The starting design was a 116-residue nanobody that found no reliable placement on its target, a PRD domain-containing protein from Enterococcus. All structures and binding effects described here were computed, not measured.

Target: MHLTLMMTKIIQDVIGIIESELAITFKKDSFNYSRFITHLRHLIQRQVRDQQIFSDNSELYSTVRLQYPKVAACVDKIDAYFEKEYHWKYSDEEKLYLIMHINRVCAEN

Starting nanobody: QVQLVESGGGLVRTGGSLRLSCAASGSIDGILIFKWYRQAPGLQREWIATILGPNLPRYASSVEGRFTGSRENEETVYLYLNNLEPEDTAVYYCEVIDLFDYPRYWGQGTQVTVSS

In silico complex, binder last:
Amino acid sequence: MHLTLMMTKIIQDVIGIIESELAITFKKDSFNYSRFITHLRHLIQRQVRDQQIFSDNSELYSTVRLQYPKVAACVDKIDAYFEKEYHWKYSDEEKLYLIMHINRVCAEN
Amino acid sequence: QVQLVESGGGLVRTGGSLRLSCAASGSIDGILIFKWYRQAPGLQREWIATILGPNLPRYASSVEGRFTGSRENEETVYLYLNNLEPEDTAVYYCEVIDLFDYPRYWGQGTQVTVSS
């Protein structure tokens, strides 16, 4: 599958998971949505290129899960989707990235 | 790129208080996570606080109960230093992590001096 087509499908699937799990509907013509899509693209692209971020900030991930438990549960389902469909394994730092950006876009919606 | 400016340091007597601030500006690509560090003369830089959001700061055990972090907005955080002791004398640094590609930015620091 061409990377552009794969990226489009993955983004559509992830957005569907978020909308379903958090019971929201994105305004897909908004600047906040476009900014979120840019960040989601960066996360996926890092995985495709085997350039995942690893750091010693694991305590931040644990803290963020406690602060945003509904978003963390949503990210767990996205992680399971990535593992099932693409055999991708995301680091705690990349899951932190998802939690923070999903929380931001949902708060601005 | 992100620029950081720490401020609020100064000279204070034992038992006194100060409020430090860290203000970020410039080209912010993602979400900023703020950390506070300090470095006393002759010692290694020590992590003291992380500000993730308005209601969830984390502290090193050495300062917990005396220092309080808060976040004013996405670009500005404060660190309230209470019941200061001479051993709190240090240059206090702010670090910011931009959750886009995780670049780290540091300020130049602000001097806190606690006299007897």

Numbering runs sequentially along each chain, without an antibody scheme. Each step was made on the best design so far and compared with it.

## Step 1: Leu56 to Arg

Leu56, in the binder's CDR2 loop, had no contacts that could be trusted. Changing it to Arg left the nanobody a weaker predicted binder. The placement stayed uncertain, offering no explanation, and the change was dropped.

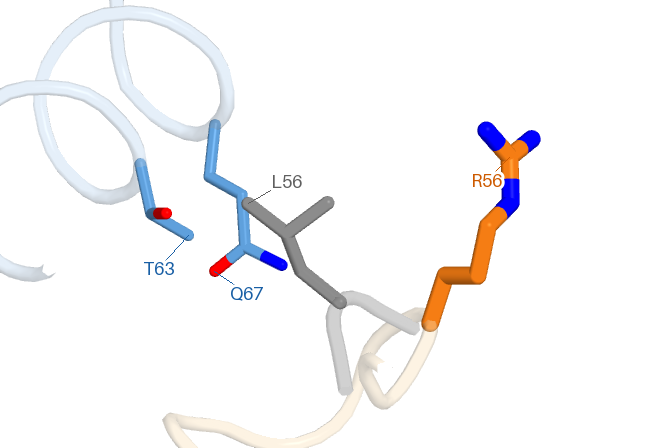
Leu56 to Arg near target Thr63 and Gln67, with the old side chain gray, the new one orange and target residues blue. The close-ups each come from a single predicted structure, whose polar contacts are dashed; the description keeps to bonds found in a majority of the models.

## Step 2: Ile33 to Lys, Leu52 to Glu

Neither Ile33 in CDR1 nor Leu52 in CDR2 had a defined partner. Grafting both charged replacements onto the starting design loosened its modelled grip. With the pose still unsettled, the cause was unclear, and neither was kept.

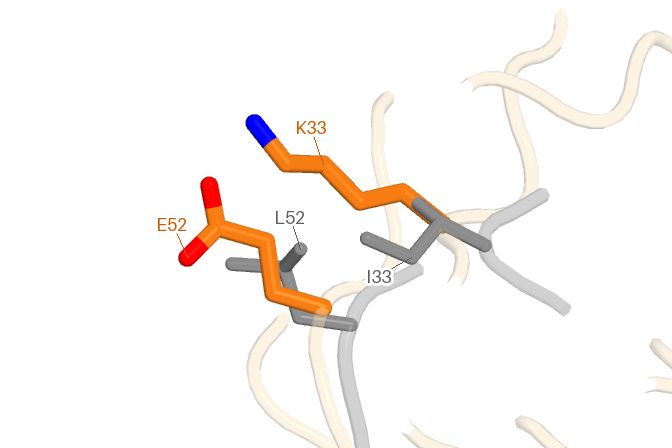
Ile33 to Lys and Leu52 to Glu, with the old binder overlaid on the new pose and no target residue close enough to draw.

## Step 3: Leu99 to Met

Leu99 in CDR3 likewise had no dependable contacts. It seemed that changing it to Met left predicted affinity far higher. The nanobody now settled into place, with Met99 against target Leu96, Tyr97 and Met100 and its backbone hydrogen-bonded to target His101. The longer, unbranched side chain probably fitted this hydrophobic patch better. Met99 was carried forward.

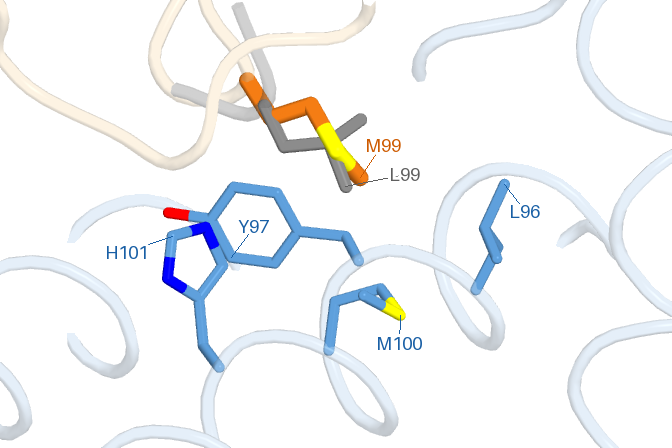
Leu99 to Met beside target Leu96, Tyr97, Met100 and His101.

## Step 4: Tyr102 to Ala

Tyr102 in CDR3 lay against target Ile53, Glu93 and Tyr97. Trimming it to Ala made the nanobody a stronger predicted binder, and the change was kept. Ala102 still touched target Ile53 and Tyr97, suggesting that the ring had been more bulk than the site suited. The backbone hydrogen bond to target His101 passed from binder Met99 to Ile31.

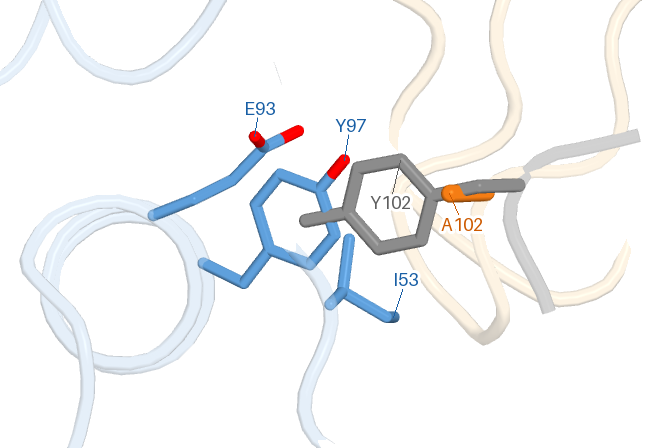
Tyr102 to Ala among target Ile53, Glu93 and Tyr97.

## Step 5: Asp29 to Gly, Leu56 to Ile

Asp29 in CDR1 grazed target Arg35, while Leu56 rested on target Gln67 and Tyr68. Together the changes loosened the modelled grip and were dropped. Ile56 kept the same partners, and the Gly29 backbone hydrogen-bonded to target Arg104. Added loop flexibility or the loss of an acid near arginines may have outweighed that bond, though this step did not separate the changes.

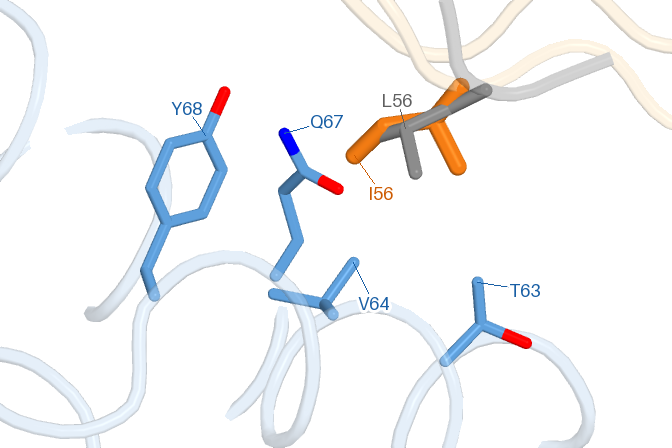
Leu56 to Ile near target Thr63, Val64, Gln67 and Tyr68.

## Step 6: Gly30 to Arg

Gly30 in CDR1 lightly touched target His101 and Arg104. Changing it to Arg appeared to leave predicted affinity lower, so Gly stayed. Arg30 only brushed target Arg104, plausibly bringing like charges together with little packing in return.

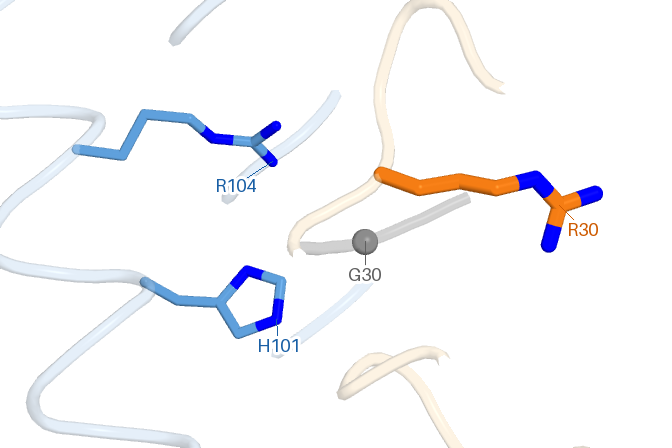
Gly30 to Arg beside target His101 and Arg104.

## Step 7: Leu56 to Ile

Leu56, still on target Gln67 and Tyr68, was now changed to Ile alone. This left the nanobody an about equally good predicted binder, and Leu was retained. Ile met the same residues, so the position of the branch apparently mattered little. That pointed to Asp29 to Gly as the likelier liability in step 5.

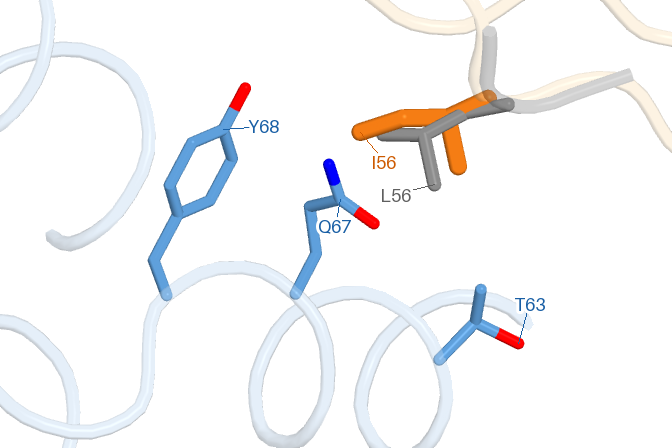
Leu56 to Ile with target Thr63, Gln67 and Tyr68.

## Step 8: Asp29 to Gly, Asp101 to Thr

Asp29 skimmed target Arg35, and Asp101 in CDR3 formed a salt bridge with target Arg46. Grafting both changes onto the best design so far greatly loosened its computed grip. Gly29 again bonded to target Arg104, but Thr101 scarcely reached target Arg46 and Ile53, and binder Ile31 lost its hold on target Met100 and His101. The fall exceeded that in step 5, suggesting that the salt bridge mattered. Both changes were discarded.

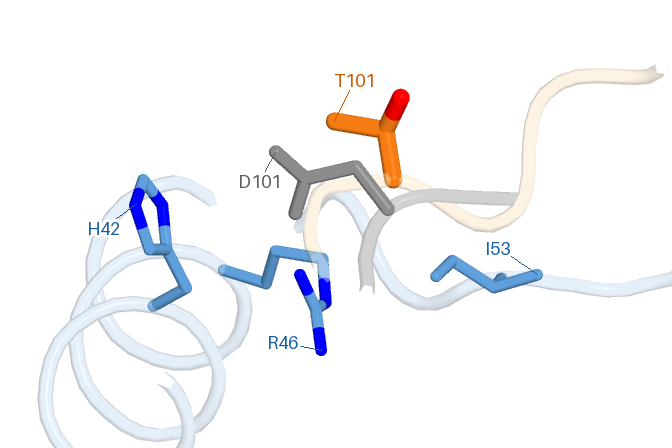
Asp101 to Thr near target His42, Arg46 and Ile53.

## Step 9: Arg58 to Leu, Phe100 to Asp

Arg58 in CDR2 leaned on target Leu60. Phe100 in CDR3 covered target Thr38, His39 and His42, its backbone hydrogen-bonded to target Arg46. The pair of changes seemed to leave predicted affinity far lower and was dropped. Leu58 still touched target Leu60, while Asp100 kept the backbone bond and hydrogen-bonded to both histidines. Burying a charge may have cost more than those bonds repaid, but either change could have been responsible.

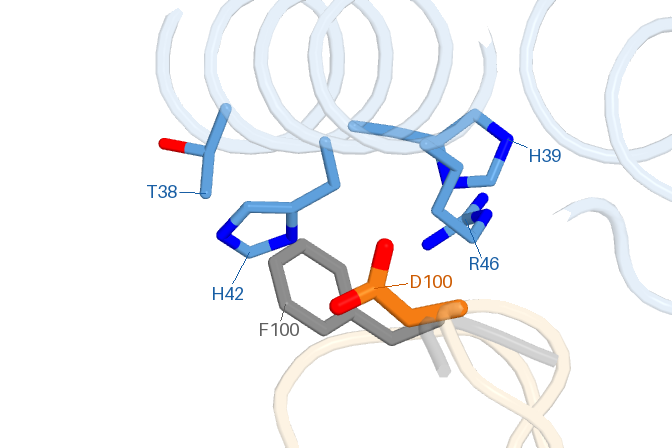
Phe100 to Asp against target Thr38, His39, His42 and Arg46.

## Step 10: Leu56 to Met, Phe100 to Gln

Leu56 touched target Gln67 and Tyr68, and the Phe100 ring lay over target Thr38, His39 and His42. Replacing both left the nanobody a stronger predicted binder. Met56 extended its contacts to target Thr63, Val64 and Met100. Gln100 hydrogen-bonded to both histidines and the Thr38 backbone, keeping its own backbone bond to target Arg46. Broader packing and a neutral polar partner for the histidines could each have helped, and the two were carried forward together.

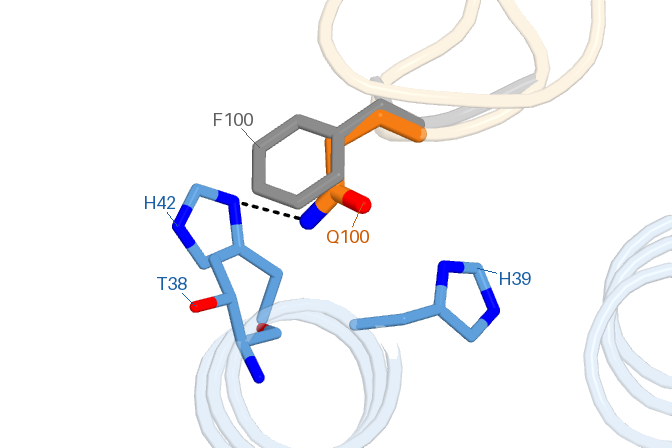
Phe100 to Gln with target Thr38, His39 and His42.

## Step 11: Gln100 to Asp

The Gln100 side chain linked target Thr38, His39 and His42. Putting Asp in its place loosened the modelled grip, so Gln stayed. Asp100 held both histidines but lost the Thr38 backbone, and binder Asp101 lost contact with target His42. The likely reason was that Asp is shorter and, unlike an amide, cannot donate a hydrogen bond to a backbone carbonyl.

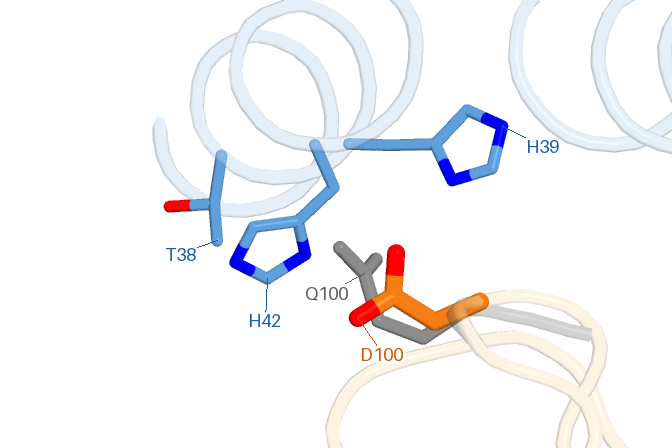
Gln100 to Asp beside target Thr38, His39 and His42.

## Step 12: Ile28 to Glu, Gln100 to Asp

Ile28 in CDR1 had no lasting target contact, whereas Gln100 held its hydrogen-bond network. It appeared that changing both left predicted affinity far lower, and neither was kept. Glu28 merely grazed target Arg35, and Asp100 again missed target Thr38. Binder Leu52 also came away from target Met100, and binder Met56 from target Val64, perhaps explaining the larger loss than with Asp100 alone.

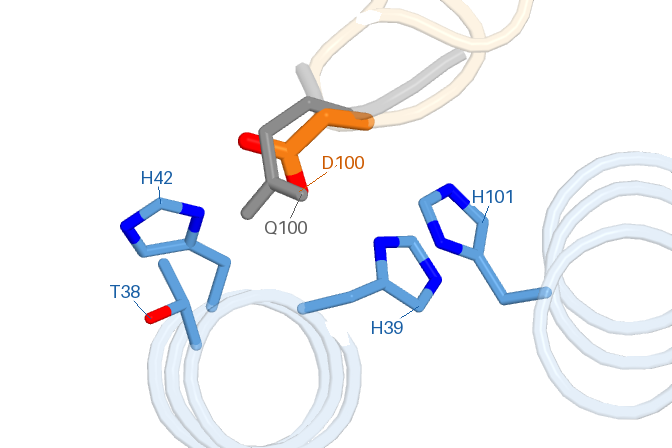
Gln100 to Asp near target Thr38, His39, His42 and His101.

## Step 13: Ile33 to Leu

Ile33 sat against target Asn57. Changing it to Leu left the nanobody a much weaker predicted binder, and Ile was retained. Leu33 only skimmed target Leu60. Binder Leu32 gained contact with target Tyr97 and Met100, while binder Ile31 lost target Met100 and His101. Isoleucine's branch close to the backbone may have been holding CDR1 in shape.

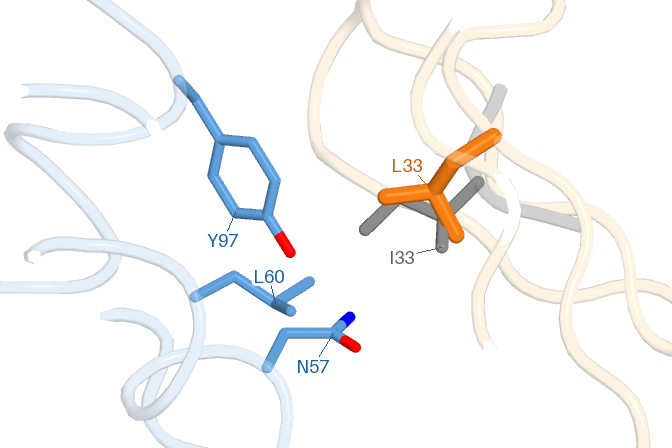
Ile33 to Leu among target Asn57, Leu60 and Tyr97.

## Step 14: Ile31 to Leu, Arg58 to Leu

Ile31 in CDR1 nestled against target Met100, His101 and Arg104, and Arg58 touched target Leu60. Adding both changes sharply loosened the computed grip. Leu31 lost target Arg104 and the backbone bond to His101. Leu58 gained target Thr63, but the salt bridge from binder Lys35 to target Asp56 broke. These losses probably contributed, though neither change was tested alone. Both were dropped.

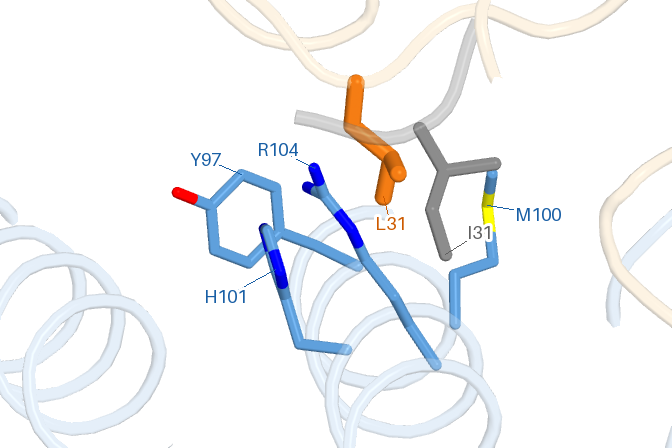
Ile31 to Leu with target Tyr97, Met100, His101 and Arg104.

## Step 15: Ala102 to Met

Ala102 touched target Ile53 and Tyr97. Enlarging it to Met seemed to leave predicted affinity far lower, so Ala remained. Met102 kept both partners and contacts were gained elsewhere, so contacts alone did not explain the loss. Since Tyr had also fared worse than Ala, crowding was a reasonable inference.

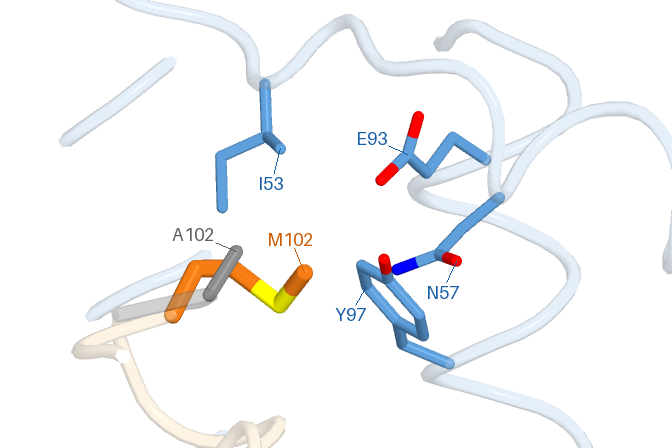
Ala102 to Met among target Ile53, Asn57, Glu93 and Tyr97.

## Step 16: Ile28 to Glu

Ile28, still without a steady partner, was changed to Glu alone. This left the nanobody about as good a predicted binder as before, and Ile stayed. Glu28 found no steady partner either. The bond to target His101 shifted from binder Ile31 to Met99, and binder Leu52 left target Met100, apparently at little cost. That Leu52 contact alone was therefore unlikely to explain step 12.

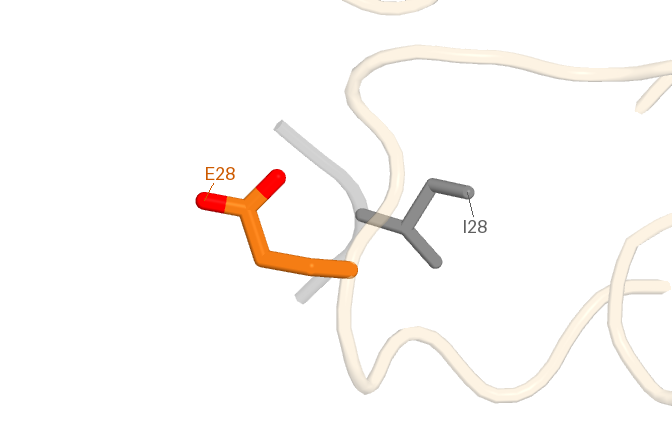
Ile28 to Glu, with the old binder overlaid on the new pose and no target residue near enough to show.

## The best design and what the target favored

The best design came from step 10 and carried Leu56 to Met, Leu99 to Met, Phe100 to Gln and Tyr102 to Ala. It had a confidently modelled interface and was predicted to bind far better than the start.

Final nanobody: QVQLVESGGGLVRTGGSLRLSCAASGSIDGILIFKWYRQAPGLQREWIATILGPNMPRYASSVEGRFTGSRENEETVYLYLNNLEPEDTAVYYCEVIDMQDAPRYWGQGTQVTVSS

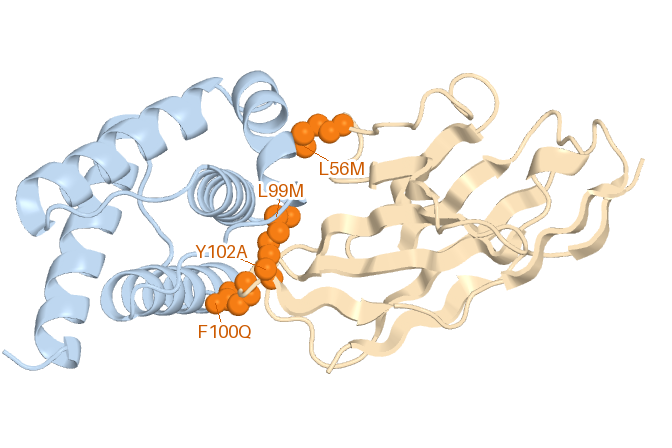
The whole final complex, with the target pale blue, the binder pale orange and the changed side chains as orange spheres.

In CDR3, the predictions favored a flexible hydrophobic Met99 against target Tyr97 and Met100, a neutral amide at 100 for target Thr38, His39 and His42, an acid at 101 facing target Arg46, and a small side chain at 102. Met99 and Ala102 had the clearest support, each having helped on its own.

Elsewhere, they favored Ile at binder positions 31 and 33 and a hydrophobic residue at 56, where Met reached furthest but was tested only alongside Gln100. Binder Thr50, Leu52 and Arg58 covered target Leu60, while binder Lys35 and Arg104 formed salt bridges with target Asp56, although none of these five was varied alone.

The predictions argued against bulk at binder position 102, Asp at 100, Arg at 30 and even the conservative Leu at 33. On the weaker evidence of paired changes, they also discouraged giving up Asp29, Ile31, Arg58 or Asp101.